Mutations in a minibinder against CheW

The target was the chemotaxis protein CheW from Pseudomonadota.

Target sequence: MTTPAAPVPFGATDLAPNQFLTFLLGKEMFGVGILGIKEIIEYRTPTDVPMMPPALRGVINLRGAVVPVVDLQQRFGRAASEVTKRTCIVIVEVANGNERQVLGLLVDAVSEVLEIAADDIAPAPAFGAGIRRDFIHGMGKVGERFVILLDADAALSTQEFVAMAGIPSGVEEGIAA

Starting binder sequence: NEIDEHIKELEEIIKNTPKKKSKRQLVRIKMFIIMFDYKRNPGKDEVLELIEAFEKLFKKYGFNKSLKELEEYKKEVEQ

Backbone model:
């Protein structure tokens, strides 16, 4: 093998495929491609939903739509994120088969948008990250640091989240009650 | 001044990013990050001044959807 394959952009063909929103989970820097991001909002307490999987912090009402909020630290098998003044919810649209779904990602802080050239993205390591390899698009090199680039589709396209994302906006009040 | 530097950065993005959808998305996300920094930093009373600078920028380049979004955020800051 002479050259590793370039990572595939997150669902984009003509849009900034090498631009990533970076954010913190604890002391680690993560990134997601900006083209899947719908918006970034200040933290607001999600409404509890019975029988939620552990990584789901609840749902929010976003302009009439029910949006599940996923705690990425819990998704990675870690303790629940601590909510602070820096906590944000990054609203993303992810692919699940032939459907698109909208989820909120609970992050400890947003950092910046970085352009990371494909040549500066290494394959995910076989070990050492503590995160499933299929959740990782690659490791982006930025100066002397690495940014863990998430494959949002892979990390968030599970049966539990799919079921919650299909809740019609008209049932939000029934779920929250 | 710091606000002027942010506006210069955004203008460079607007001028140098050929794809319209990518340009608007990048500007929106950078604006969010800048505003969160100003809101979280104790003693920064410049959030309204920053918003007014963004309003001028968005009017100059015809970012009408972003301008409406910013007006709603401004109301939240003013309360």
């Amino acid at each position: 093998m002479t050259t590793p394959a370039a990572p595939v952009p997150f669902g984009a063909t003509d849009l900034a495929p090498n631009q990533f929103l970076t954010f913190l989970l604890g002391k680690e820097m993560f990134g997601v491609g900006i083209l899947g991001i719908k918006e970034i909002i200040e933290y607001r307490t999600p409404t509890d939903v019975p029988m939620m999987p552990p990584a789901l912090r609840g749902v929010i009402n976003l302009r009439g739509a029910v949006v599940p909020v996923v705690d990425l630290q819990q998704r990675f098998g870690r303790a629940a994120s601590e909510v602070t003044k820096r906590t944000c919810i990054v609203i993303v649209e992810v692919a699940n088969g032939n459907e698109r779904q909208v989820l909120g990602l609970l992050v400890d802080a947003v950092s910046e948008v970085l352009e990371i050239a494909a040549d500066d993205i290494a394959p995910a390591p076989a070990f050492g990250a503590g995160i499933r390899r299929d959740f990782i698009h690659g490791m982006g090199k930025v100066g002397e640091r690495f940014v863990i680039l998430l494959d949002a589709d892979a990390a968030l396209s599970t049966q539990e989240f799919v079921a919650m994302a299909g809740i019609p906006s008209g049932v939000e009040e029934g779920i929250a009650a | 001044n710091e606000i002027d530097e942010h506006i210069k950065e955004l203008e460079e993005i607007i001028k140098n990013t050929p794809k319209k959808k990518s340009k608007r998305q990048l500007v929106r996300i950078k604006m969010f990050i800048i505003m969160f920094d100003y809101k979280r930093n104790p003693g920064k009373d410049e959030v309204l001044e920053l918003i007014e600078a963004f309003e001028k920028l968005f009017k100059k380049y015809g970012f009408n959807k972003s301008l409406k979004e910013l007006e709603e955020y401004k109301k939240e800051v003013e309360q």

All structures and binding effects described here were predicted by computation, and none was measured in an experiment.

The first variant changed binder Gln25 to Arg. The glutamine, in helix 2, lay against target Ile34 and hydrogen-bonded to the backbone of Ile34 and Ile37. The result was a predicted gain, and Arg25 was carried forward. In a shifted pose it bonded to the target backbone at Leu35 and Ile37 and rested on Ile37, while binder Arg28 gained a salt bridge to target Glu39. The longer hydrogen-bond donor may suit this backbone enough to offset the nearby positive charge of target Lys38.

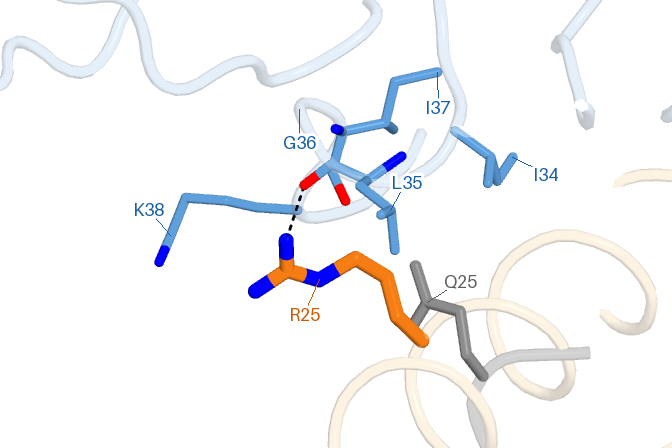
Gln25 to Arg beside target Ile34 through Lys38, with the old side chain gray, the new one orange and target residues blue. Only one of the repeated predictions is pictured each time, with dashes for its possible hydrogen bonds; only those that persist from model to model count as bonds in the text.

Next came Leu26 to Arg, Lys30 to Leu and Phe36 to Ala, all in helix 2. Leu26 had touched target Ile34 and Val113, Lys30 had touched Val113, and Phe36 had covered target Glu42, Arg86 and Cys88. The calculation strongly disfavored the combination. No reliable pose emerged, possibly because hydrophobic contact was removed at both ends of the site.

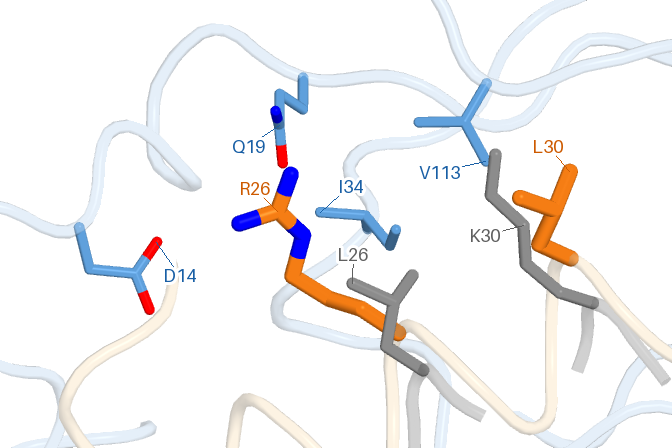
Leu26 to Arg and Lys30 to Leu, near target Gln19, Ile34 and Val113.

Binder Phe32, which sat in helix 2 against target Ile40, Ile41, Glu42 and Cys88, was changed to Leu. This brought a large predicted loss. The binder could not be placed with confidence, suggesting that a smaller hydrophobic side chain could not stand in for the broad ring.

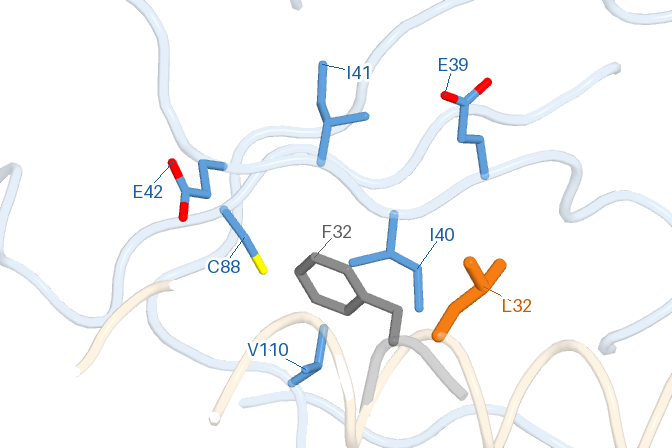
Phe32 to Leu, with target Ile40, Ile41, Glu42 and Cys88.

Another variant combined Arg25 to Tyr, Leu26 to Met and Arg40 to Asp. Arg25 had bonded to the target backbone, Leu26 had met target Ile34 and Val113, and Arg40 had only grazed target Lys85 and Arg86. The set was predicted to be very harmful. It gave no dependable pose. Loss of the Arg25 hydrogen bonds was a plausible cause, though the mutations were not separated.

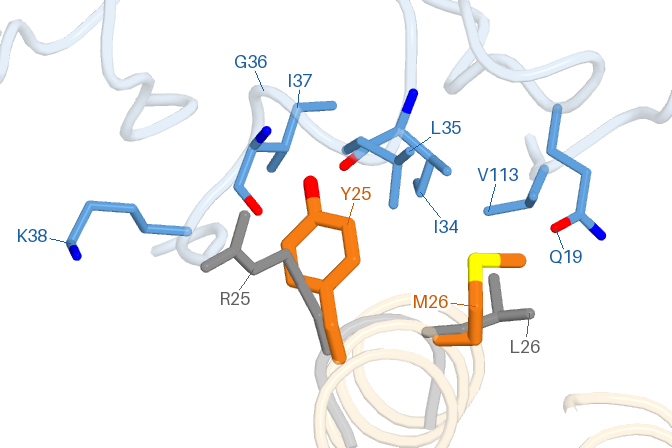
Arg25 to Tyr and Leu26 to Met, overlaid on the earlier pose, near target Ile34, Leu35, Ile37 and Val113.

Glu5 to Val and Asn16 to Val, at helix 1 positions without steady target contact, were tried with Phe32 to Tyr, at the ring covering target Ile40 through Glu42 and Cys88. The modelled interface deteriorated. The binder shifted, leaving Tyr32 on target Glu39 and Ile40, and the Arg28 salt bridge disappeared. The added hydroxyl may have fitted poorly, but the valines could also have contributed.

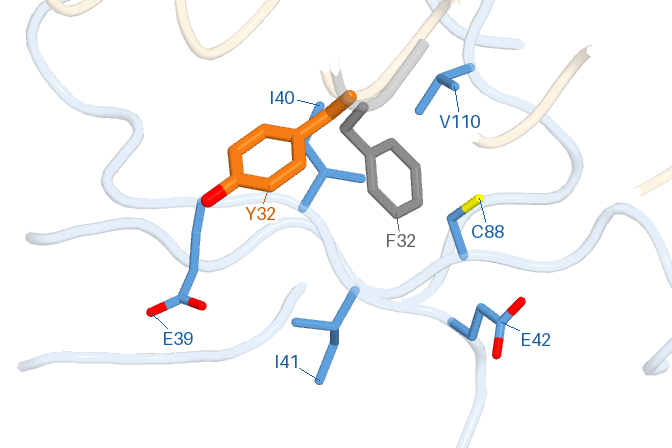
Phe32 to Tyr, with target Glu39 through Glu42 and Cys88.

Arg25 to Pro replaced the binder residue bonded to the backbone of target Leu35 and Ile37. It was heavily disfavored by the calculation, which found no convincing pose. Proline cannot donate those hydrogen bonds and probably also disturbed helix 2.

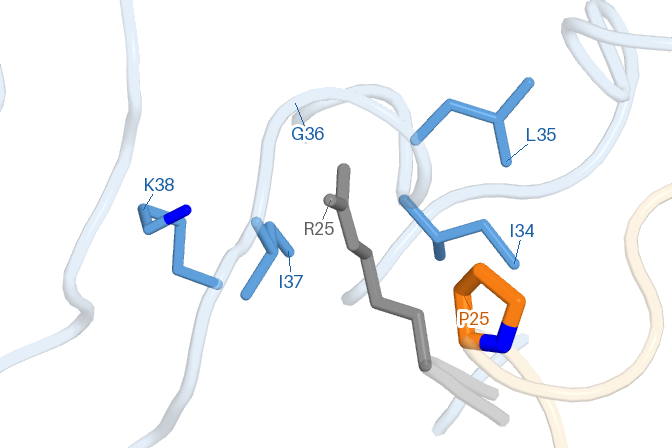
Arg25 to Pro, beside target Ile34 through Lys38.

Glu5 to Ile, Phe36 to Val and Lys39 to Leu were made together. Glu5 had no regular partner, Phe36 lay on target Glu42, Arg86 and Cys88, and Lys39 formed a salt bridge with Glu42. A large predicted loss followed, and the binder's placement became uncertain. Removing both the ring and the charge beside target Glu42 may have undone that end of the interface.

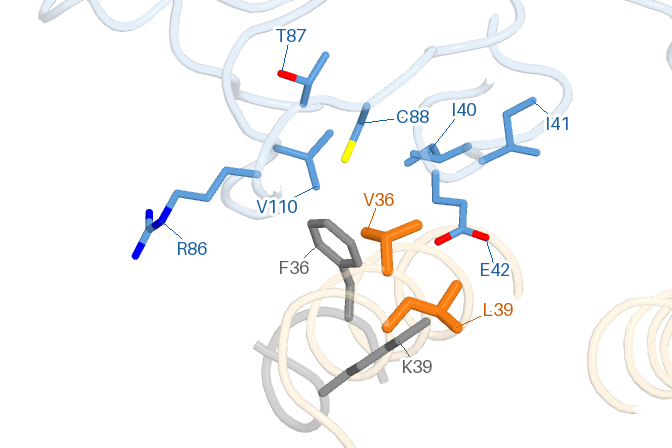
Phe36 to Val and Lys39 to Leu, near target Glu42, Arg86 and Cys88.

The next variant carried Met31 to Ala and Arg40 to Glu in helix 2, and Phe63 to Leu in a loop. Only Arg40 had touched the target, brushing Lys85 and Arg86. The modelled interface improved, and all three mutations entered the best design so far. In a shifted pose, Glu40 rested on target Arg86 and binder Tyr73 hydrogen-bonded to target Glu42, while Leu26 left target Ile34 and Val113. Relief of repulsion near the basic target loop was a possible reason, although no variant isolated it.

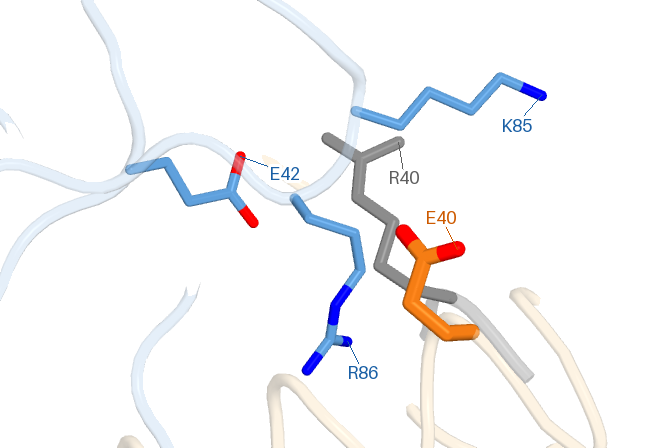
Arg40 to Glu, with target Glu42, Lys85 and Arg86.

Binder Ile33, in helix 2 against target Ile40 and Glu112, was changed to Val. The predicted loss was large. Val33 made only glancing contact with target Leu21, Ile40 and Val110 through Val113, and the Arg28 salt bridge was lost. Isoleucine's extra carbon apparently supplied the reach needed to sit firmly on these strands.

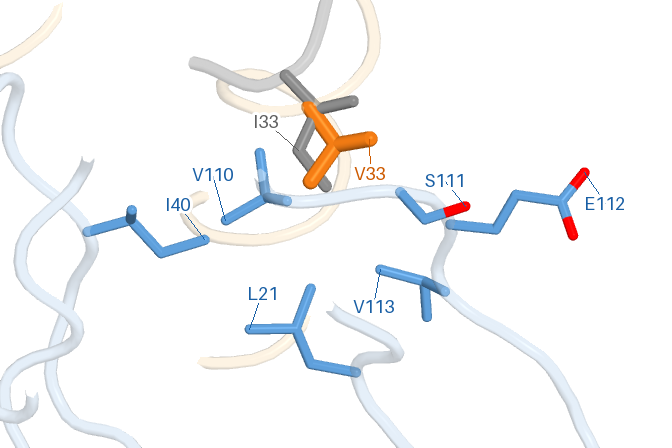
Ile33 to Val, among target Leu21, Ile40 and Val110 through Val113.

Leu26 to Arg was then tried alone, with the leucine now resting on target Leu15. The calculation disfavored it. Arg26 and binder Ile29 reached target Val113, and binder Lys30 formed a salt bridge with target Glu112, but Arg28 lost its hold on target Glu39. This exchange of contacts did not clearly explain the outcome.

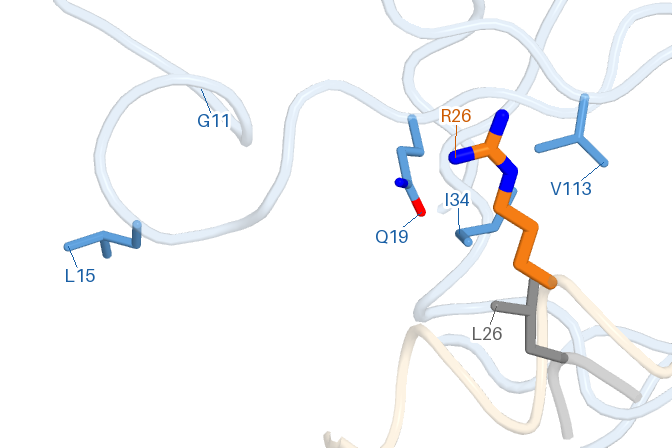
Leu26 to Arg, near target Leu15, Ile34 and Val113.

Ile13 to Pro, Ile29 to Thr and Ile33 to Ala followed. Ile13, in helix 1, had skimmed target Gly11, Ile29 had lain on target Ile34 and Ile37, and Ile33 on target Ile40 and Glu112. Together they were predicted to be severely harmful, and no trustworthy pose remained. Reduced hydrophobic packing, a proline within a helix, or both could have been responsible.

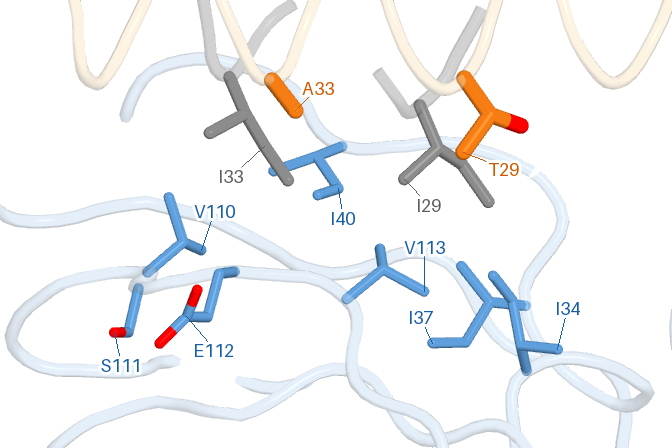
Ile29 to Thr and Ile33 to Ala, overlaid on the earlier pose, near target Ile34, Ile37, Ile40 and Glu112.

Lys75 to Arg altered a helix 4 position with no lasting target contact. It was predicted to be harmless but offered no clear gain, and was not kept. The arginine preserved the charge and likewise stayed off the target.

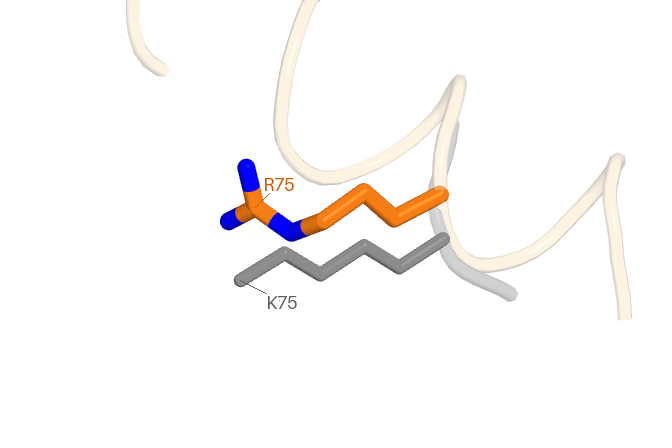
Lys75 to Arg, with no target residue close enough to draw.

Phe36 to Arg replaced the binder ring lying on target Glu42, Arg86 and Cys88. The modelled interface deteriorated. Arg36 scarcely reached Arg86, and the hydrogen bonds from Tyr73 to target Glu42 and from Arg25 to target Ile37 were lost, although Arg25 gained a salt bridge to target Glu93. Lost ring packing was the likely cost, perhaps compounded by like charges.

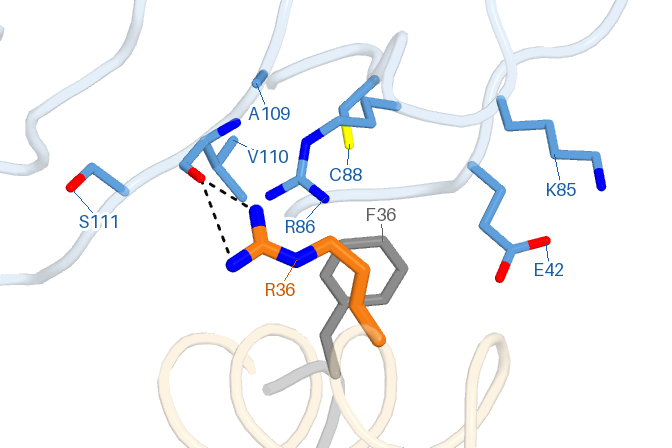
Phe36 to Arg, with target Glu42, Arg86 and Cys88.

The same ring, with the same partners, was next changed by Phe36 to Ala. This gave a predicted loss. Ala36 made no steady contact, and new contacts from binder Ser22 to target Asp14 and from Phe32 to target Val110 apparently did not compensate. Since no charge was introduced, the result pointed to the value of the ring's packing.

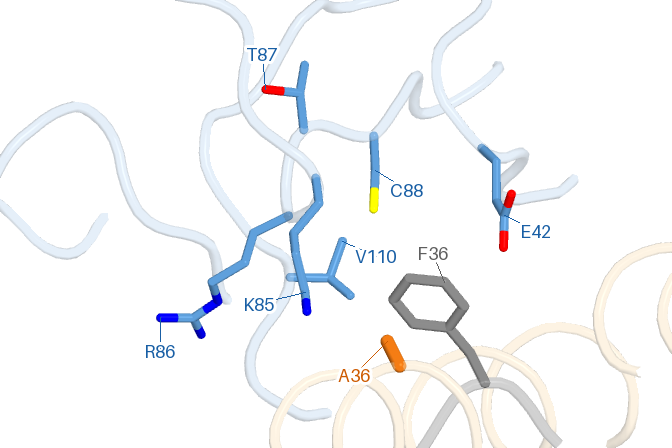
Phe36 to Ala, with target Glu42, Arg86 and Cys88.

Binder Pro42, late in helix 2 and without steady target contact, was changed to Lys. The calculation favored this variant, which became the best design so far. Lys42 also stayed off the target, but binder Lys39 now packed against target Glu42, while Arg28 lost both its salt bridge to target Glu39 and its proximity to the like-charged target Arg63. The contacts offered no clear explanation, though removing proline may have steadied the helix.

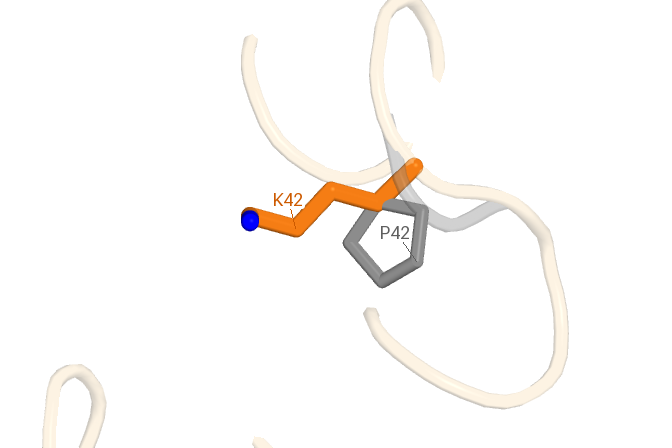
Pro42 to Lys, with no target residue close enough to draw.

Phe32 to Ile exchanged the binder ring on target Ile40, Ile41, Glu42 and Cys88 for a branched side chain. The modelled interface deteriorated sharply. Ile32 retained only Ile40, the pose moved, and Phe36 traded target Arg86 for Ile41. As with leucine, an aliphatic group seemed unable to span the patch.

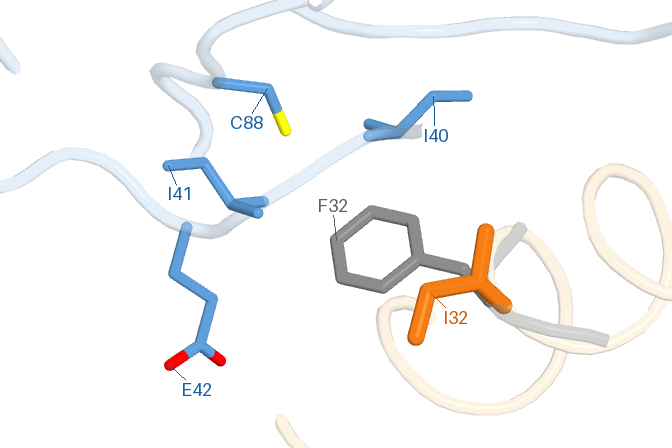
Phe32 to Ile, with target Ile40, Ile41, Glu42 and Cys88.

Tyr73 to Gln changed the helix 4 residue hydrogen-bonded to target Glu42. It was predicted to be harmful. Gln73 had no stable target contact and Lys39 stopped packing on Glu42, although the Arg28 salt bridge returned. Glutamine was probably too short to make the bond from helix 4.

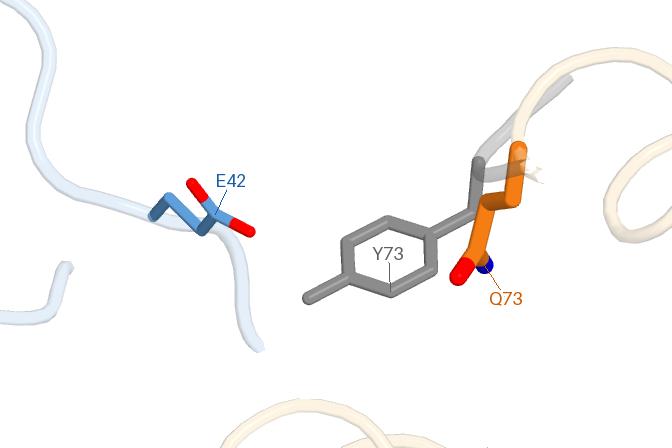
Tyr73 to Gln, with target Glu42.

The best design overall carried Gln25 to Arg, Met31 to Ala, Arg40 to Glu, Pro42 to Lys and Phe63 to Leu. It showed a large predicted gain over the start and had a confidently modelled interface.

Final binder sequence: NEIDEHIKELEEIIKNTPKKKSKRRLVRIKAFIIMFDYKENKGKDEVLELIEAFEKLFKKYGLNKSLKELEEYKKEVEQ

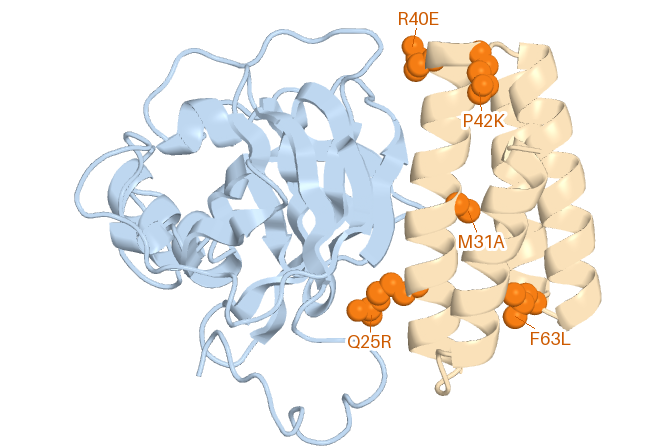
The whole final complex, with the target pale blue, the binder pale orange and side chains that differ from the start as orange spheres.

The predictions favored a binder that laid the hydrophobic face of helix 2 across the target's strands. Its core was Phe32 on target Ile40 through Glu42 and Cys88, Ile33 on target Ile40 and Glu112, and Phe36 on target Glu42, Arg86 and Cys88. Binder Ile29 added packing on target Ile34 and Ile37, but was never tested alone. Around this core, the favored design placed Arg25 and Arg28 as donors to the target backbone, and directed the positive Lys39 and the long donor Tyr73 at target Glu42. Lysine was preferred to proline at binder position 42, while Glu40 was supported only as part of a combination.

The predictions argued against aliphatic replacements for Phe32, and less certainly against tyrosine there. They also disfavored shortening Ile33 or Tyr73, removing the Phe36 ring, placing arginine at binder position 26 and placing proline at position 25.